# Tuning a nanobody against ribosomal protein mL53

The starting design is a 121-residue nanobody with no reliably predicted way of sitting on its target, large ribosomal subunit protein mL53 from Unionidae. All structures and binding outcomes here come from computation, not from experiments.

Target sequence: MSLKIKQAIGTLLQTFHLRAIKNFKFSFDPYGNNTRSVRDMVFHMHSPRILQTNQNCSMKVNVMSDKSEPRIDITFVDGHKVLFKTENLTTLDILQRLKTFNAEKDPKKDENAAEAVAATKKGKIARKK

Starting nanobody: EVQLVESGGGLVQAGGSLRLSCAASGRTSSIIDVGWFRQAPGKERTFVARINLNDDSTYYADSVKGRFTISRDNAKNTVYLQMNSLKPEDTAIYYCAAAEQSRFGRINVYWGQGTQVTVSS

Residues are numbered sequentially along each chain, without an antibody numbering scheme, and belong to the nanobody unless marked as the target's. Each candidate is compared with the parent sequence, the best design up to that point.

## 1. R50Y and V109Q

R50 lies in CDR2 and V109 in CDR3, and neither has a known partner. Do R50Y and V109Q help or hurt predicted binding?

Result: They hurt.

The nanobody still finds no settled position, so contacts cannot explain the loss. The parent sequence stays.

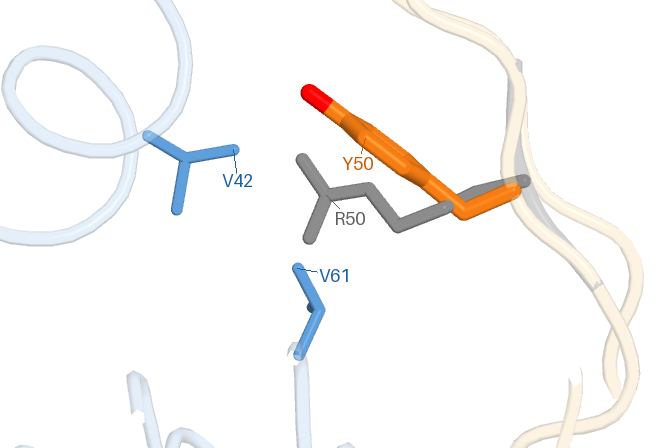
R50Y near target V42 and V61, with the old binder laid onto the new pose (old side chain gray, new orange, target residues blue). Only one of the repeated predictions is pictured each time, with dashes for its possible hydrogen bonds; the text counts only contacts that most of the models share.

## 2. V34I

V34, in CDR1, has no established contact. Keep or toss V34I, as far as predicted binding goes?

Result: Either, as it scarcely changes.

Isoleucine adds one carbon but makes no consistent contact with the target. The mutation is not carried forward.

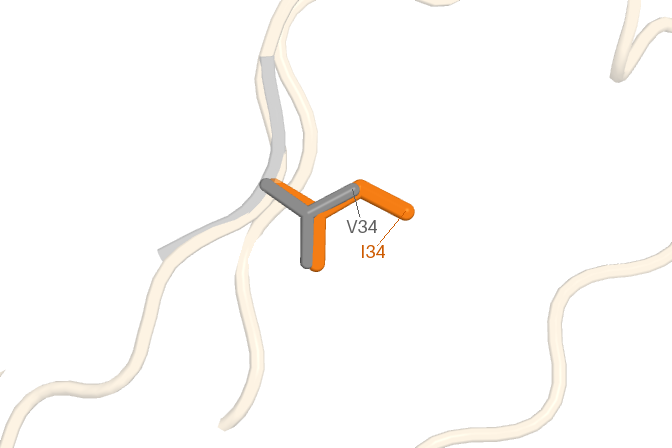
V34I, with the old binder laid onto the new pose and no target residue close enough to draw.

## 3. A99N and V109I

Both positions are in CDR3, with no assigned partners. Can A99N with V109I be regarded as beneficial for engaging the target?

Result: No, the pair is predicted to be detrimental.

Both side chains grow, but without a dependable pose neither can be singled out. The parent sequence stays.

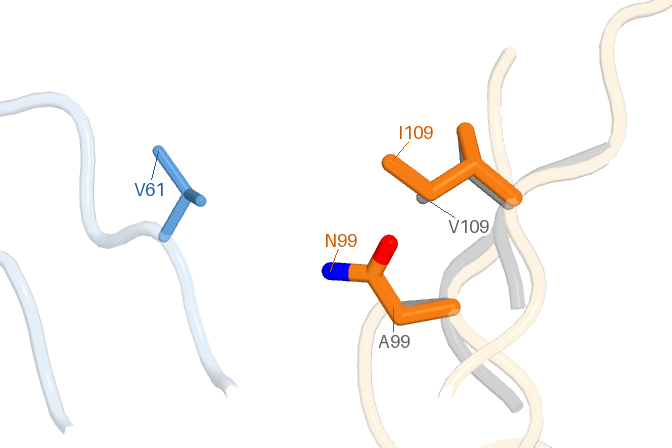
V109I and A99N with target V61, the old binder laid onto the new pose.

## 4. V34I and S102D

V34 in CDR1 and S102 in CDR3 have no defined contacts. Is the V34I, S102D candidate expected to bind worse?

Result: No, better, and it becomes the parent sequence.

The nanobody now has a defined pose, in which I34 grazes target Y31 and D102 has no lasting partner. Since V34I alone changes little, S102D appears to contribute, at least alongside it. The contacts do not show how, though aspartate might influence the loop's shape.

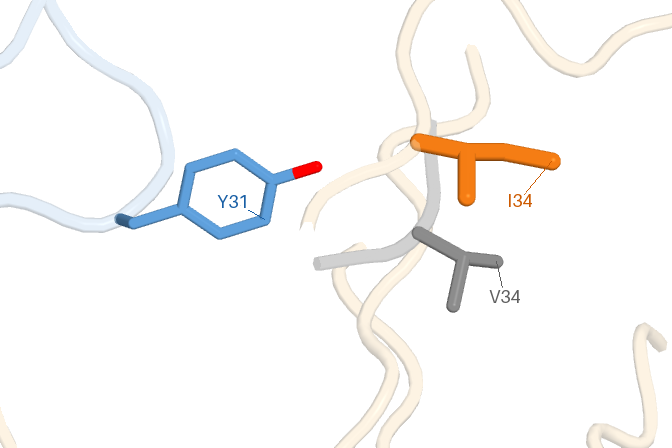
V34I beside target Y31.

## 5. D33N

D33 in CDR1 hydrogen-bonds to target Y31 through both backbone and side chain, and rests against target V63. In predicted binding, is D33N an improvement or a regression?

Result: A large regression, so D33 stays.

The pose becomes uncertain. Asparagine is nearly the same size but uncharged, which suggests that the carboxylate matters, perhaps as a stronger acceptor for the tyrosine's hydroxyl.

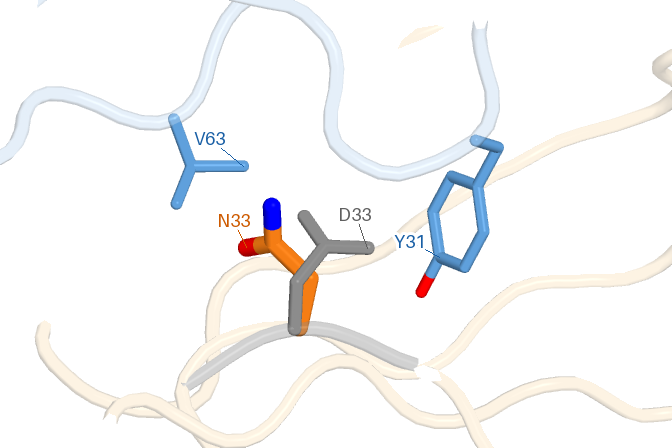
D33N with target Y31 and V63, the variant laid onto the earlier pose.

## 6. Q101N

Q101 in CDR3 leans on target V61. Going by the prediction, would you regret ordering Q101N?

Result: Probably, as modelled binding weakens. Q101 is retained.

N101 only skims target V42 and V61. G105 gains a backbone-to-backbone hydrogen bond with target F43, while R50 loses its packing against target Y31. The shorter polar side chain probably covers the hydrophobic surface less well.

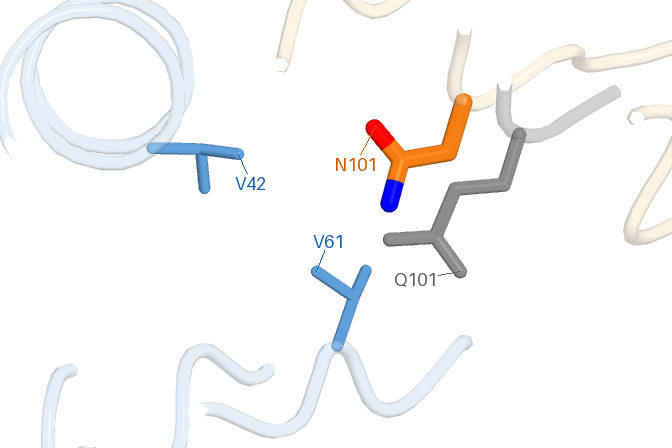
Q101N with target V42 and V61.

## 7. G35I and Y59H

G35 in CDR1 lightly touches target Y31, and Y59 in CDR2 lies against target S65. Do G35I and Y59H help or hurt computed binding?

Result: They hurt badly and are discarded.

No reliable pose remains. Isoleucine may crowd a space that glycine leaves open, or histidine may cover the serine poorly, but the two effects cannot be separated.

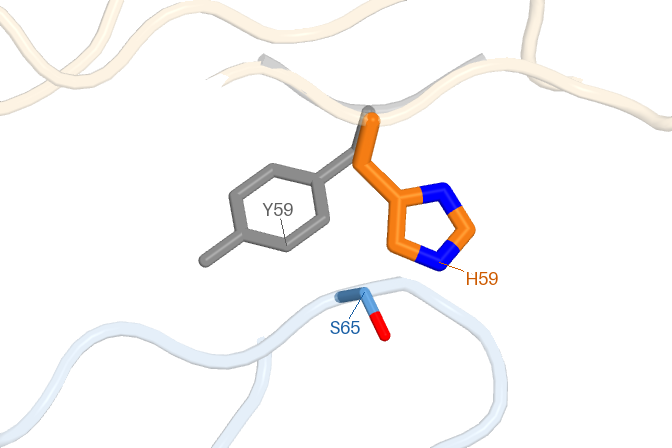
Y59H with target S65, the variant laid onto the earlier pose.

## 8. I34M

I34 in CDR1 just reaches target Y31. For predicted binding, is I34M one to keep or toss?

Result: Either, with little difference. The parent sequence keeps I34.

M34 makes the same glancing contact, and D33 gains packing against target Y31. This marginal position seems to accept either hydrophobic side chain.

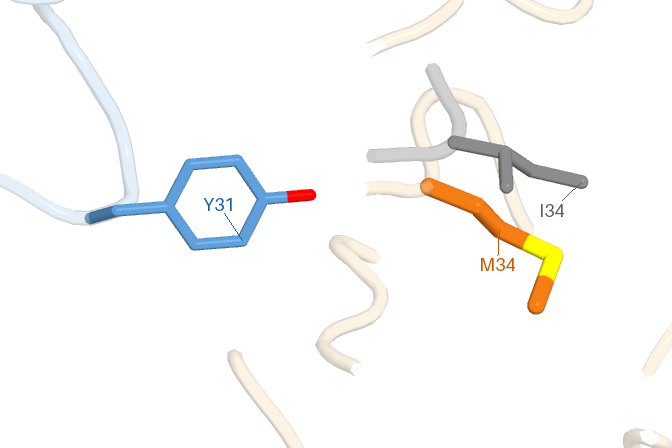
I34M beside target Y31.

## 9. R50Y and F104S

R50 in CDR2 forms a salt bridge with target D29, packs against target Y31 and S65, and hydrogen-bonds to the backbone of target M64. F104 in CDR3 brushes target H46. Are R50Y and F104S beneficial together?

Result: No, they are predicted to be highly detrimental and are dropped.

The nanobody loses its defined placement. Tyrosine cannot form the salt bridge, a plausible cause, although this pair cannot apportion the damage.

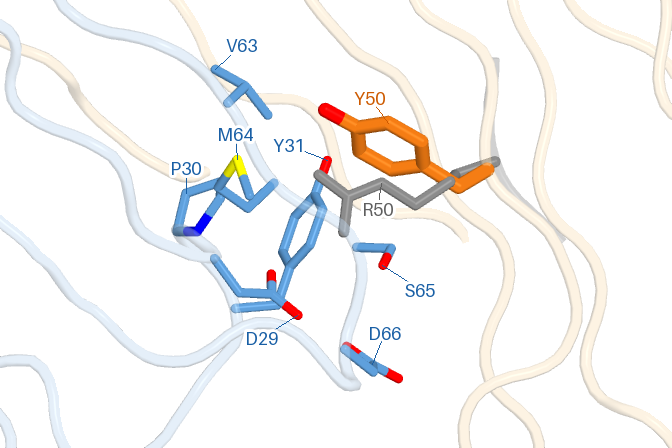
R50Y with target D29, P30, Y31 and V63 to D66, the variant laid onto the earlier pose.

## 10. I34Q and R50E

I34 sits at the edge of target Y31, while R50 links target D29, Y31, M64 and S65. Is the I34Q, R50E candidate expected to bind worse?

Result: Yes, far worse, so neither mutation is kept.

The model cannot place it with confidence. Glutamate would likely repel target D29, though a polar residue at 34 could also be costly.

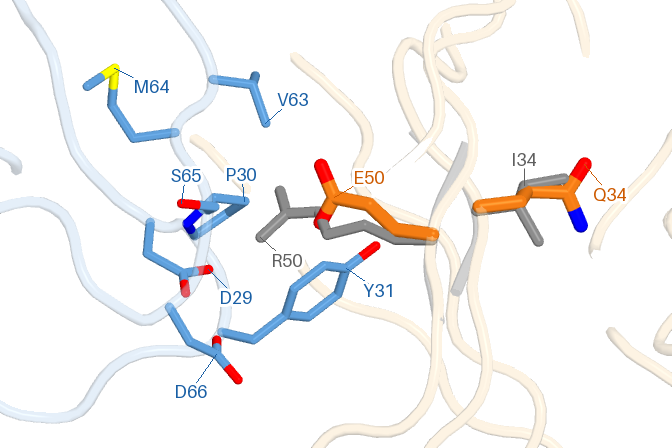
R50E and I34Q with target D29, P30, Y31 and V63 to D66, the variant laid onto the earlier pose.

## 11. R50Y

Here only R50, the partner of target D29, changes. In modelled binding, is R50Y an improvement or a regression?

Result: A severe regression. R50 stays.

This mutation alone is enough to unsettle the pose, so candidate 9's loss need not involve F104S. A rigid, neutral ring probably cannot replace arginine's charge and flexible reach.

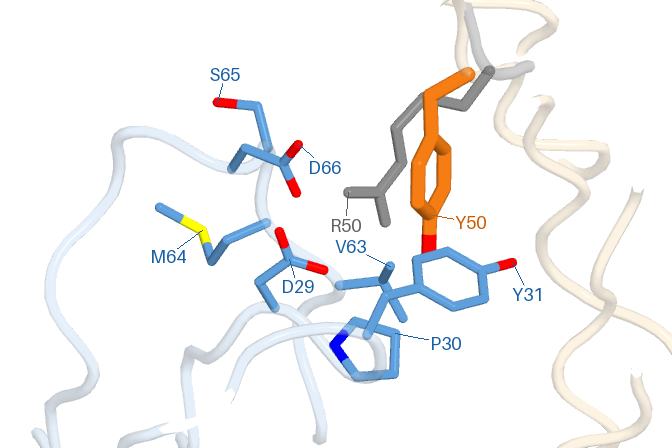
R50Y alone with target D29, P30, Y31 and V63 to D66, the variant laid onto the earlier pose.

## 12. D33G and R50Y

D33 and R50 both contact target Y31, and also reach target V63 and D29, respectively. Would you regret ordering D33G with R50Y?

Result: Probably, since predicted binding falls sharply. Both are set aside.

There is no trustworthy pose. Glycine removes the aspartate's side-chain contacts, but R50Y is already so damaging that the separate effect of D33G is unknown.

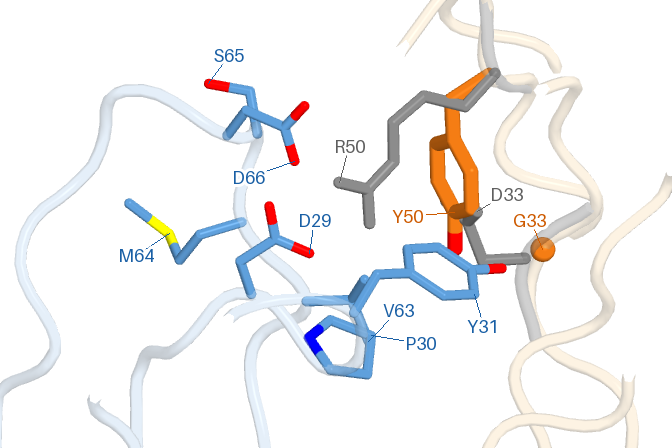
R50Y and D33G with target D29, P30, Y31 and V63 to D66, the variant laid onto the earlier pose.

## 13. I107L

I107 in CDR3 nestles against target F28 and V61, both strand residues. Does I107L help or hurt predicted binding?

Result: It hurts greatly, and I107 remains.

The placement becomes unreliable. Leucine is equally large and also hydrophobic, but branches farther from the backbone, so shape probably governs either the fit or the loop's conformation.

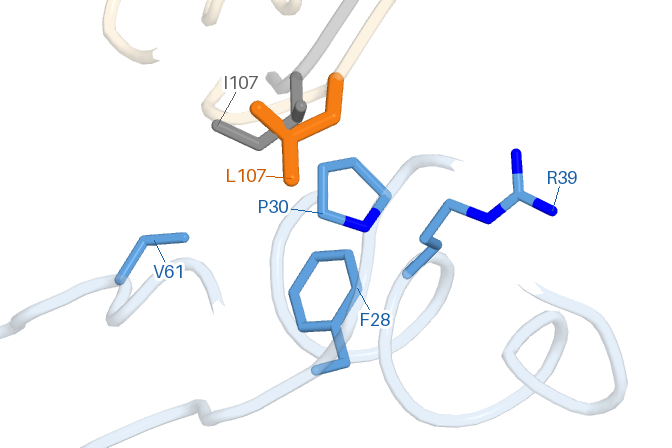
I107L with target F28, P30, R39 and V61.

## 14. R50W

R50 pairs with target D29 and donates a hydrogen bond to the backbone of target M64. Keep or toss R50W?

Result: Toss, as expected binding is much weaker.

The pose is left in doubt. Tryptophan offers a broad ring and a hydrogen-bond donor, but, like tyrosine and glutamate, it lacks the positive charge this site seems to need.

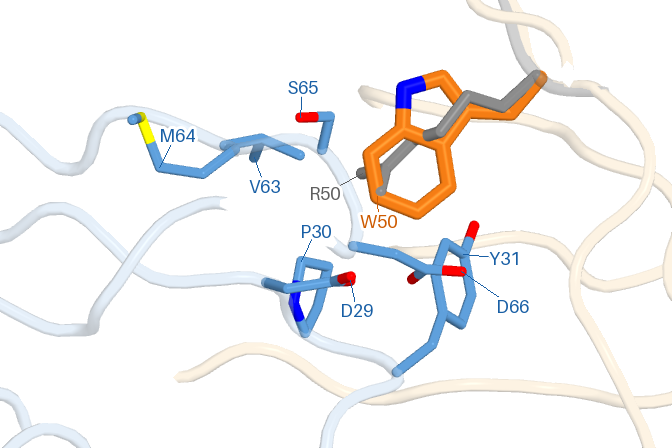
R50W with target D29, P30, Y31 and V63 to D66, the variant laid onto the earlier pose.

## 15. Q101L

Q101 in CDR3 rests on target V61. Can Q101L be regarded as beneficial for engaging the target?

Result: Yes, it is predicted to be beneficial and joins the parent sequence.

L101 keeps that contact, and R50 gains one with target V63. A nonpolar side chain likely suits the valine better than an amide does, consistent with the setback from asparagine.

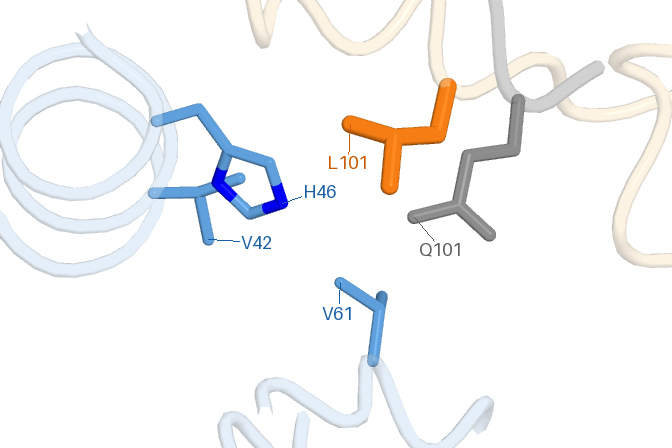
Q101L with target V42, H46 and V61.

## 16. I32L

I32 in CDR1 lies across target V61 and V63. Is the I32L candidate expected to bind worse?

Result: No, better, so the mutation is carried forward.

L32 touches the same two valines, while R50 loses its contact with target V63. The contacts do not explain the gain, but leucine's branching may fit this surface more comfortably.

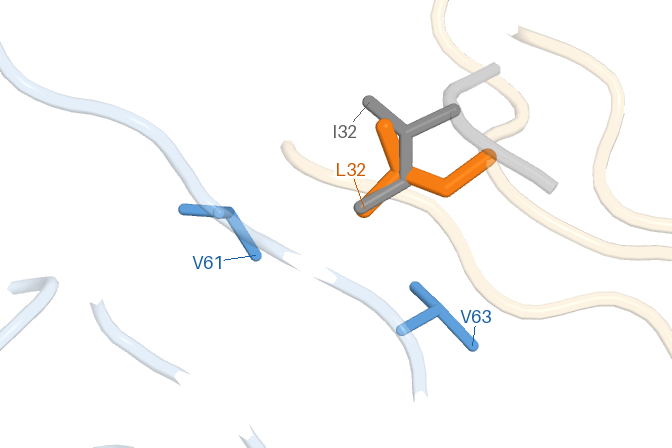
I32L with target V61 and V63.

## What this target wants

The best design is candidate 16, carrying I32L, V34I, Q101L and S102D. It has a confidently modelled interface and is predicted to bind far better than the starting nanobody.

Final sequence: EVQLVESGGGLVQAGGSLRLSCAASGRTSSILDIGWFRQAPGKERTFVARINLNDDSTYYADSVKGRFTISRDNAKNTVYLQMNSLKPEDTAIYYCAAAELDRFGRINVYWGQGTQVTVSS

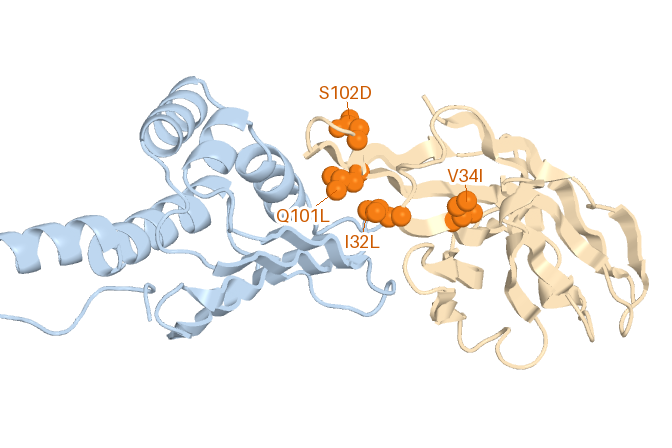
The final complex, with the target pale blue, the binder pale orange and side chains that differ from the start as orange spheres.

The predicted interface centers on target Y31, in a loop. F37, R50, A97, A99, V109 and W111 pack around it, while D33 and the backbones of A97 and A99 hydrogen-bond to it. F47 and Y59 cover target D66 and S65. On the helical side, G105 and R106 meet target F43, and I107 now lies against target R39 as well as F28.

The predictions favor two charged anchors: aspartate at 33 for target Y31, and arginine at 50 for target D29 and the backbone of target M64. They also favor hydrophobic side chains of particular shapes, with leucine at 32 and 101 over target V61 and isoleucine at 107. Position 34 accepts isoleucine or methionine, and D102 appears useful despite having no steady contact.

They argue against neutralizing D33, putting an aromatic or acidic residue at 50, using asparagine at 101, or combining G35I with Y59H. Even isoleucine and leucine should not be assumed interchangeable, since the same swap improves predicted binding at 32 and greatly weakens it at 107.